The target is a nucleotidyltransferase domain-containing protein from Desulfurococcaceae.

Target sequence: MRSQRLFEIRREVVEILKKLAREINATIYLFGSYARGDHTLESDVDVVIACKCFEGMEYTDRVEFVRVRLPHDIGFDIIALTPRELSIKIQKAFFRDISRYWIEIRPQQ

Starting minibinder sequence: QDEEEKFEELKKIYNELKKKFDNNQPGPIGEARPAKDELREFLINLDDDDDPDTRKLIEEVKKLLKKFKRLIRKQKKKKKKKKKKK

Predicted structure:
Amino acid sequence: MRSQRLFEIRREVVEILKKLAREINATIYLFGSYARGDHTLESDVDVVIACKCFEGMEYTDRVEFVRVRLPHDIGFDIIALTPRELSIKIQKAFFRDISRYWIEIRPQQ
Amino acid sequence: QDEEEKFEELKKIYNELKKKFDNNQPGPIGEARPAKDELREFLINLDDDDDPDTRKLIEEVKKLLKKFKRLIRKQKKKKKKKKKKK
Repeated sequence: MRSQRLFEIRREVVEILKKLAREINATIYLFGSYARGDHTLESDVDVVIACKCFEGMEYTDRVEFVRVRLPHDIGFDIIALTPRELSIKIQKAFFRDISRYWIEIRPQQ
Repeated sequence: QDEEEKFEELKKIYNELKKKFDNNQPGPIGEARPAKDELREFLINLDDDDDPDTRKLIEEVKKLLKKFKRLIRKQKKKKKKKKKKK
């Protein structure tokens, strides 16, 4: 069931992601239940973050770099890649599937 | 091969953390979260084109990822209850 609360939290999430995109100059792709609109209050927010700022970082360091810049009361499931890494992976089945419906958030949005 | 060995390693980590949680032993979110992030990294690096065995592994990895996320949520709820008792 979709409630007013579910609609409000999705709008809040999008605004949070817009602010993050501007802060670190990243393109963010929202996918999963929040992008499809079938999320629940228990759902994590699934995001791909494409940022040059990740160059030279280990993957887990990238995830923590992002996580400290997000509110802690919302569960985010973070995929942190450089734009070049994403361009290589976009043809793989996982990324091909989610890119069919993901919502792109650029730094100027 | 290396992918199967990595997946089995991550499954063992989940099972150990779940057992600690079920037995009310210390199992901080700090141990579960890095393993979940590593599992997510493992998932996005699987090369799955035209290989049904890899497609099957991807589905098993997705199931384990959901289990990790659920465990982390339960650990957070349990910590909140302990704080309120203090």

Every structure and every effect on binding described here is predicted by computation, not measured.

The first trial makes the mutations K69R and K76R in the binder's third helix. Lys69 forms salt bridges with the target's Asp46 and Asp77 and lies against its Asp44, while Lys76 only grazes the target's His72. Carrying both mutations, the binder is predicted to interact more strongly than the starting design, and it becomes the parent for the next trial. Arg69 keeps the bridges and adds one to Asp44; Arg76 stays marginal. The broad guanidinium group may suit clustered carboxylates, although the two mutations cannot be separated.

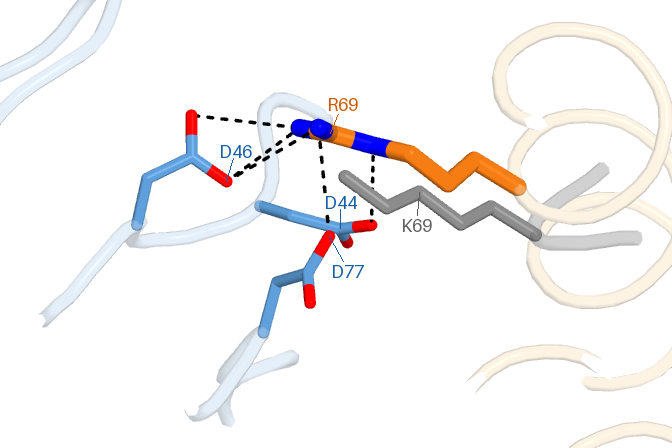
K69R beside the target's Asp44, Asp46 and Asp77, with the old side chain in gray, the new one in orange and target residues in blue. These views use one predicted model apiece and draw its polar contacts as dashes; the description keeps to bonds found in a majority of the models.

Trial 2 combines D47W and K77R. The binder's Asp47, in the loop between its second and third helices, pairs with the target's Lys92, and its Lys77 with the target's Glu42. According to the prediction, this variant binds worse than the parent. Arg77 preserves its salt bridge, but Trp47 gives up the lysine to lie against the target's Phe94, and the binder's Asp48 loses hold of the target's Ala93. The new aromatic contact probably does not repay the disturbance to the loop.

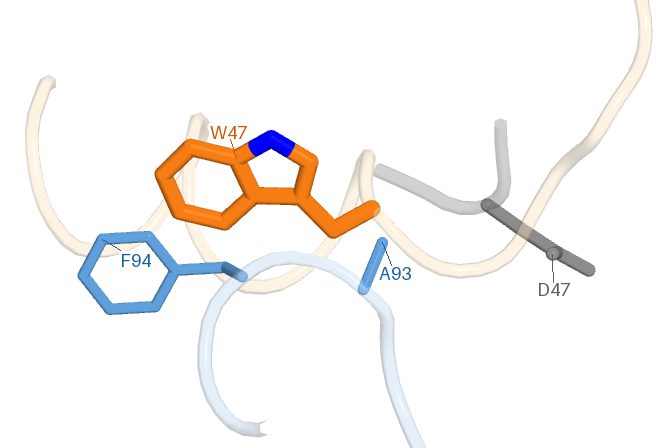
D47W near the target's Ala93 and Phe94, with the old binder laid onto the new pose.

Trial 3 brings E38K and R40W to the second helix. Glu38 has no stable partner, whereas Arg40 bridges to the target's Asp46 and Asp77 and touches its Ile79. Predicted binding after these mutations is better than that of the parent, and both are carried forward. Lys38 finds no lasting contact either. Trp40 nestles against the target's Phe31, Ile79 and Phe94 and hydrogen-bonds to Asp77. The indole is the likelier source of the gain, since it covers a hydrophobic patch while still offering a donor to the acid at its edge.

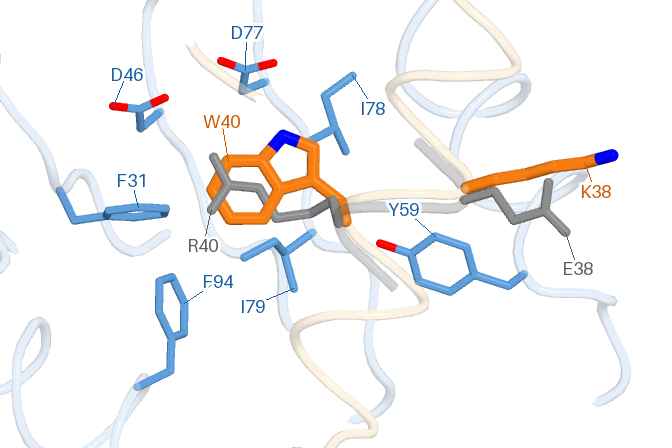
R40W and E38K, with the target's Phe31, Asp77, Ile79 and Phe94 among the residues drawn.

Trial 4 tests R33E and R69K. The binder's Arg33 rests against the like-charged Arg67 of the target, and its Arg69 bridges to the target's Asp46 and Asp77. With these mutations, the modelled interaction matches that of the parent, which is retained. Glu33 turns the repulsion into a salt bridge and Lys69 holds the same aspartates, but the binder's Lys36 loses the target's Asp44. An exposed ion pair may be worth little, and either cation appears workable at position 69.

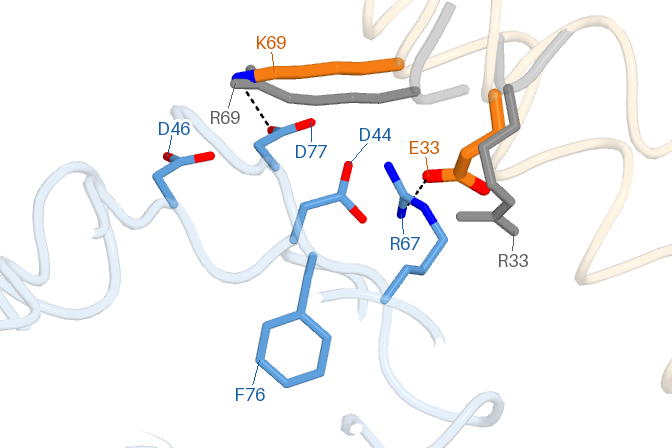
R69K and R33E with the target's Asp44, Asp46, Arg67 and Asp77.

In trial 5, K36L and D37L replace neighboring charges on the second helix. Lys36 pairs with the target's Asp44 and Asp77; Asp37 pairs with its Arg67 and touches its Val63. The variant is predicted to bind worse than the parent. Leu37 settles against the target's Tyr59, Thr60 and Val63, but Leu36 scarcely reaches Asp77. A plausible cost is that the acidic patch now faces a hydrocarbon in place of a counter-charge.

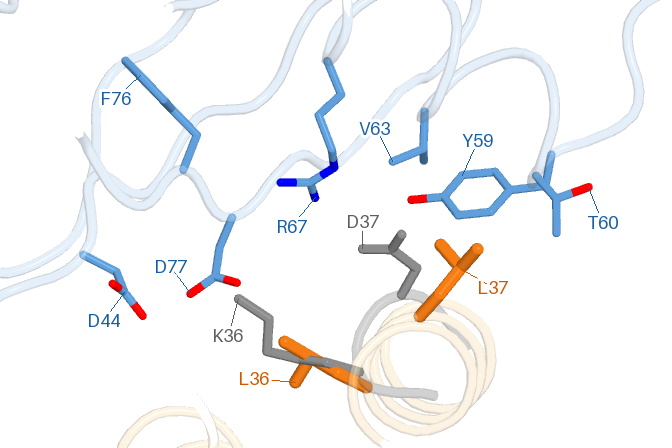
D37L and K36L with the target's Asp44, Tyr59, Thr60, Val63, Arg67 and Asp77.

Trial 6 alters the loop with L46Y and D49S. Leu46 just brushes the target's Lys92, while Asp49 touches that lysine, hydrogen-bonds to the backbone of the target's Ala93 and pairs with its Arg96. Computed binding after the change is on par with that of the parent, which stays. Neither new residue engages the target steadily, but the binder's Asp47 picks up a hydrogen bond to the backbone of the target's Phe94. The loop's aspartates may be able to cover for one another.

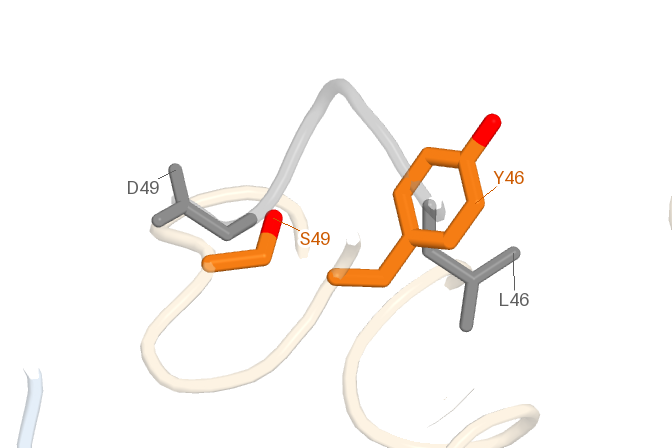
D49S and L46Y, with the old binder laid onto the new pose and no target residue near enough to be drawn.

Trial 7 introduces E41R and N45T in the second helix, where Glu41 leans on the target's Tyr59 and Asn45 hydrogen-bonds to its Lys89. Carrying this pair, the binder forms a weaker predicted interaction than the parent does. Arg41 still leans on the tyrosine, but Thr45 hardly meets the lysine. Threonine may be too short to supply the acceptor, though the charge reversal at position 41 could also contribute.

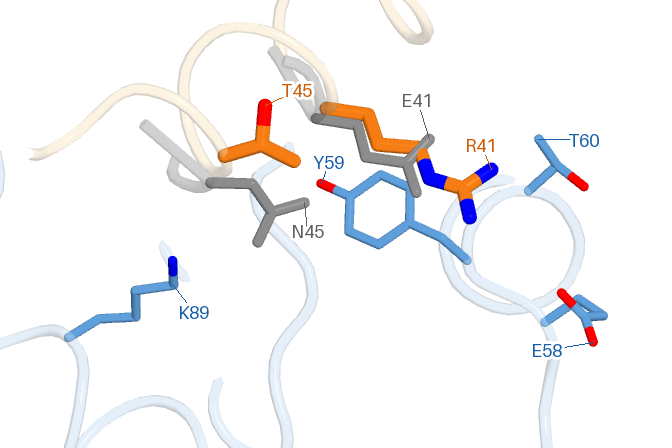
E41R and N45T with the target's Glu58, Tyr59, Thr60 and Lys89.

Trial 8 makes D37A and V61T. The binder's Asp37 contacts the target's Val63 and Arg67, while Val61, in the third helix, has no regular contact with the target. According to the prediction, the variant binds no differently from the parent, and it is not adopted. Ala37 fits against the target's Tyr59, Thr60 and Val63, and Thr61 remains unengaged. The salt bridge to Arg67 seems dispensable, which points to Lys36 as the greater loss in trial 5.

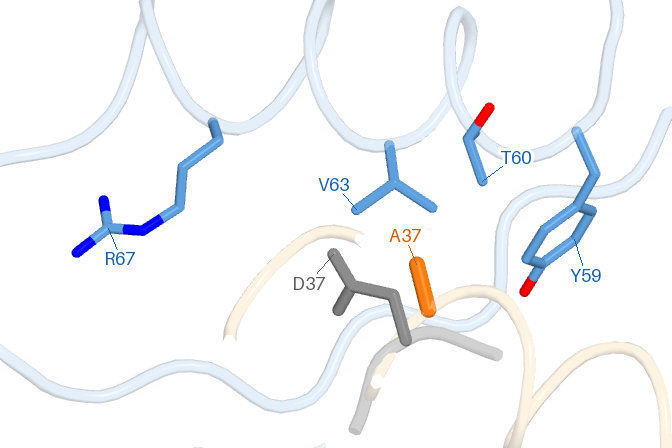
D37A with the target's Tyr59, Thr60, Val63 and Arg67.

Trial 9 places tyrosines on two helices, through W40Y and R73Y. Trp40 spans the target's Phe31, Ile79 and Phe94 and donates a hydrogen bond to its Asp77; Arg73 pairs with the target's Glu42. Predicted binding is far worse than that of the parent. Tyr40 touches Asp77 and Ile79 but loses the phenylalanines and the hydrogen bond. Tyr73 merely lies against Glu42, which also loses its bridge to the binder's Lys77. The smaller ring at position 40 probably cannot stand in for indole, although both sites suffer.

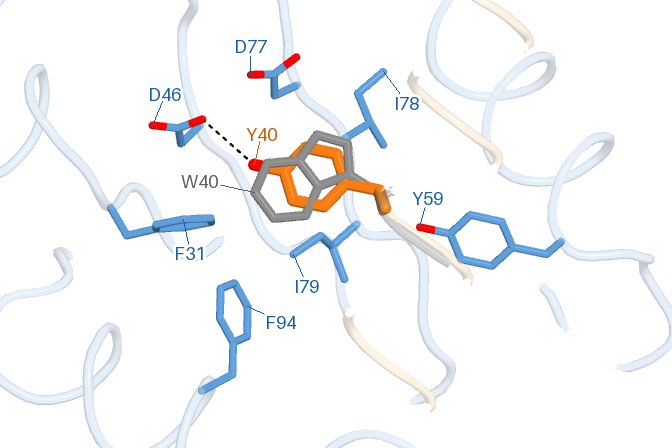
W40Y with the target's Phe31, Asp77, Ile79, Phe94 and nearby residues.

Trial 10 combines L46F, at the loop residue that grazes the target's Lys92, with R69E, at the arginine that bridges to the target's Asp46 and Asp77. So mutated, the binder is expected to interact far more weakly than the parent. Phe46 makes no lasting contact, and Glu69 puts a negative charge beside Asp77. The binder's Trp40 loses its hydrogen bond, and its bridges to the target's Glu42 disappear. Since an aromatic residue at position 46 is tolerated in trial 6, repulsion from the acidic patch is the likely cause.

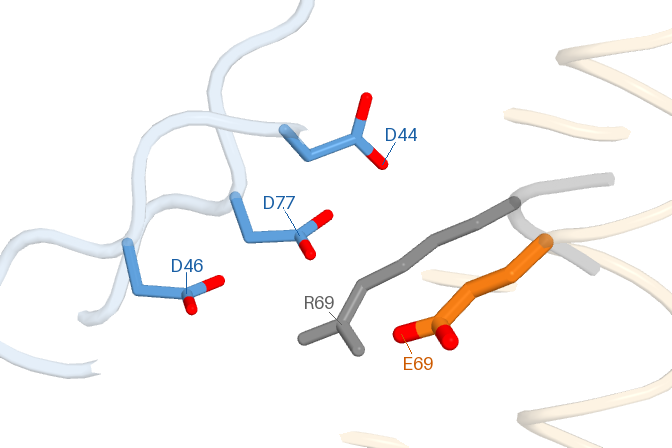
R69E with the target's Asp44, Asp46 and Asp77.

Trial 11 pairs D37A with R73Q, removing the binder's charges opposite the target's Arg67 and Glu42, respectively. The variant is predicted to bind about as well as the parent, which is kept. Ala37 still touches the target's Val63, and Gln73 hydrogen-bonds to the target's Asp44 and the backbone of Glu42. A neutral donor can apparently serve at position 73.

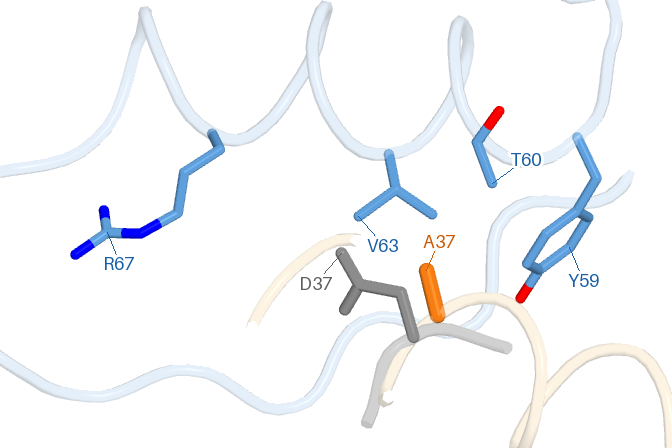
D37A beside the target's Tyr59, Thr60, Val63 and Arg67.

Trial 12 makes L43Q and I58F. Leu43, on the second helix, sits against the target's Phe94, and Ile58, on the third, has no steady contact with the target. Computed binding after these mutations is far worse than that of the parent. The complex cannot be placed with confidence, so no new contacts can be described. A polar amide may suit Phe94 poorly, or the bulky ring may upset the binder's own packing, but both ideas are conjecture.

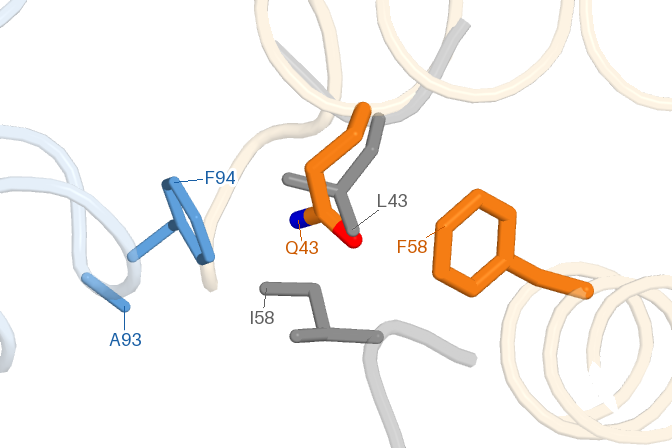
L43Q and I58F with the target's Ala93 and Phe94.

Trial 13 tests E41K and I44R. The binder's Glu41 touches the target's Tyr59, and its Ile44 sits among the target's Tyr59, Ile79 and Phe95, with a backbone hydrogen bond to Lys89. Carrying these mutations, the binder has a far weaker modelled interaction than the parent. Lys41 stays on the tyrosine. Arg44 occupies the same pocket and reaches the target's Leu81, but brings its charge near the target's Arg62, and the binder's Trp40 and Asn45 lose their hydrogen bonds. Burying a cation near another is probably costly, and a positive charge at position 41 again accompanies a decline.

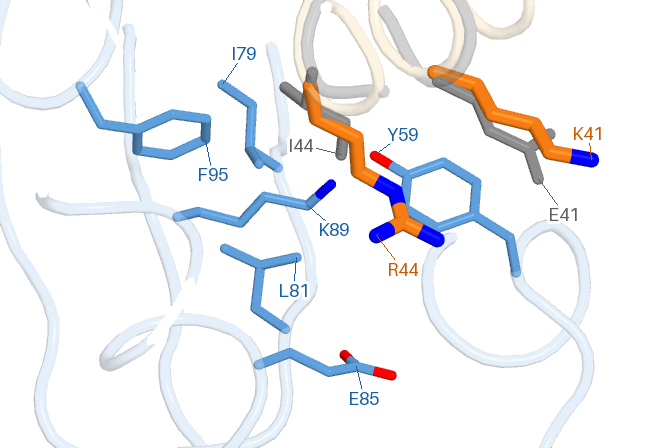
I44R and E41K with the target's Tyr59, Ile79, Leu81, Lys89 and Phe95.

Trial 14 introduces R33Q and P34H in the second helix. Arg33 lies against the target's Arg67, while Pro34 has no consistent partner. According to the prediction, this variant binds better than the parent, and it takes the parent's place. Gln33 keeps the contact without the repulsion, and His34 reaches the target's Thr60. Because relieving the same repulsion brings no net gain in trial 4, the histidine may matter here, though neither mutation is tested alone.

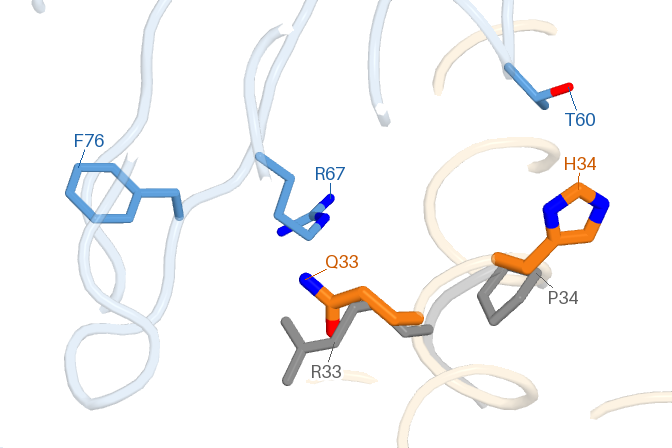
R33Q and P34H with the target's Thr60, Arg67 and Phe76.

Trial 15 makes I44L and R73Q. The binder's Ile44 now contacts the target's Tyr59, Ile79, Leu81 and Phe95, and its Arg73 holds the target's Glu42 by both side chain and backbone. Predicted binding is worse than that of the parent. Gln73 retains only the backbone hydrogen bond. Leu44 loses Leu81, while the binder's Trp40 slips off the target's Phe31 and its Asn45 releases the target's Lys89. Given that R73Q is tolerated in trial 11, the pocket seems to distinguish between the two isomers by shape.

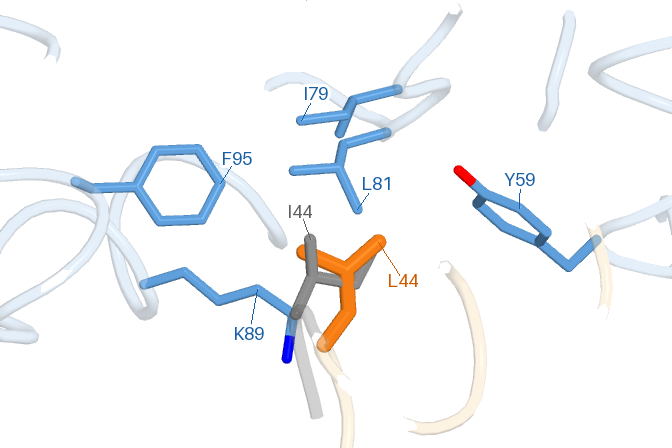
I44L with the target's Tyr59, Ile79, Leu81, Lys89 and Phe95.

Trial 16 joins R73Q, opposite the target's Glu42, to K36N, at the lysine that bridges to the target's Asp44 and Asp77. With this pair, the binder is expected to interact more weakly than the parent. Gln73 again bonds to the glutamate's backbone, and Asn36 manages only a hydrogen bond to Asp77. Together with trial 5, this suggests that position 36 needs the reach and charge of lysine.

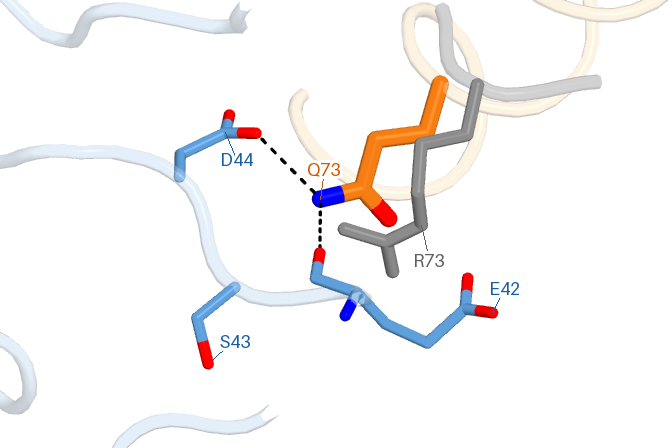
R73Q with the target's Glu42, Ser43 and Asp44.

Trial 17 combines K62F and R73Q in the third helix, where Lys62 lies against the target's Phe94 and Arg73 pairs with its Glu42. The variant is predicted to bind no differently from the parent, which remains in place. Phe62 takes over the contact with Phe94, and Gln73 keeps the backbone hydrogen bond. A ring seems to add little to what the lysine's methylene chain provides, and the result supports attributing the two preceding declines mainly to I44L and K36N.

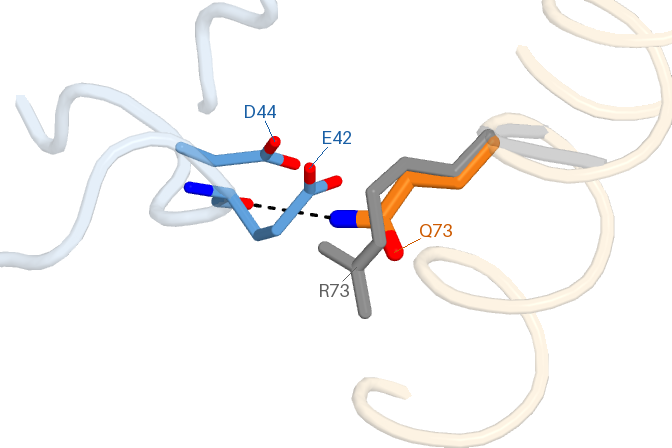
R73Q with the target's Glu42 and Asp44.

Trial 18 makes W40V and D48I. The binder's Trp40 covers the target's Phe31, Ile79 and Phe94 and bonds to its Asp77, while the loop's Asp48 hydrogen-bonds to the backbone of the target's Ala93 and Phe94. Modelled binding after these mutations is far worse than that of the parent. Val40 only skims the surface, and Ile48 bonds to the target's Lys92 through its own backbone. Since the binder's Asp47 takes over the loop's lost hydrogen bonds, the vacated tryptophan site is probably the larger cost.

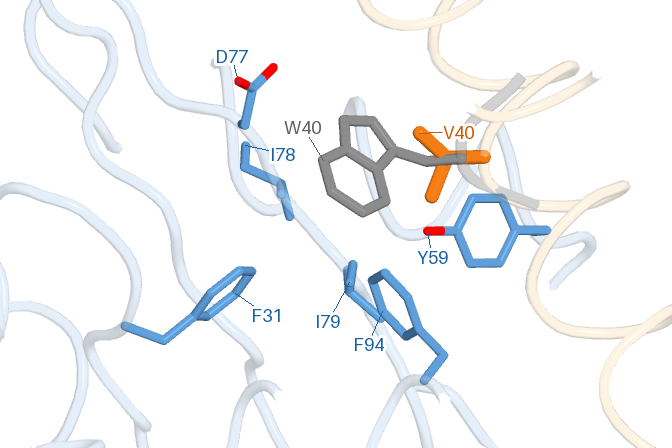
W40V with the target's Phe31, Tyr59, Asp77, Ile78, Ile79 and Phe94.

The best design overall is that of trial 14, which carries R33Q, P34H, E38K, R40W, K69R and K76R. Its interface is modelled with confidence, and its predicted binding is far better than that of the starting design.

Final sequence: QDEEEKFEELKKIYNELKKKFDNNQPGPIGEAQHAKDKLWEFLINLDDDDDPDTRKLIEEVKKLLKKFRRLIRKQRKKKKKKKKKK

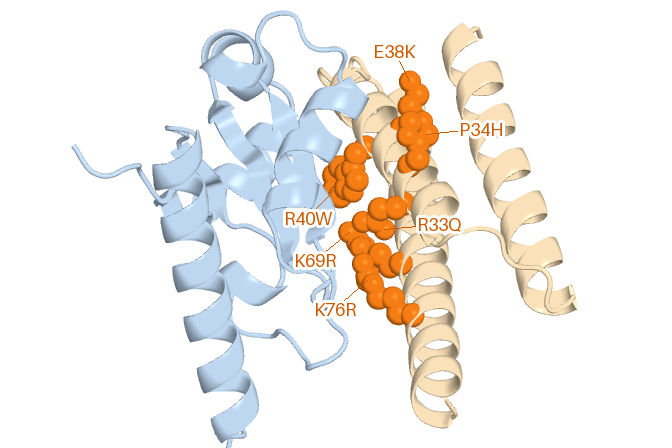
The whole final complex, with the target in pale blue, the binder in pale orange and the side chains that differ from the start as orange spheres.

Against this target, the predictions favor a hydrophobic center supplied by the binder's second helix. Position 40 does best with tryptophan, which covers the target's Phe31, Ile79 and Phe94 and bonds to its Asp77. Position 44 favors isoleucine, fitted among the target's Tyr59, Ile79, Leu81 and Phe95, and the binder's Leu43 beside it is best kept nonpolar.

Next to this center, the target's Asp44, Asp46 and Asp77 call for cations: lysine at binder position 36, and arginine or lysine at 69. Position 73 accepts arginine or glutamine as a donor to the target's Glu42. The predictions also favor keeping the binder's Glu41 and Asn45, along with loop aspartates that bond to the target's backbone at Ala93 and Phe94. At the rim, the binder's Gln33 and His34 are favored as a pair, while positions 37, 49 and 62 allow some variety.

Since the mutations come in pairs, the warnings for single positions are inferences. The predictions advise against a smaller side chain at binder position 40, arginine or even leucine at 44, a neutral residue at 36 and an acid at 69.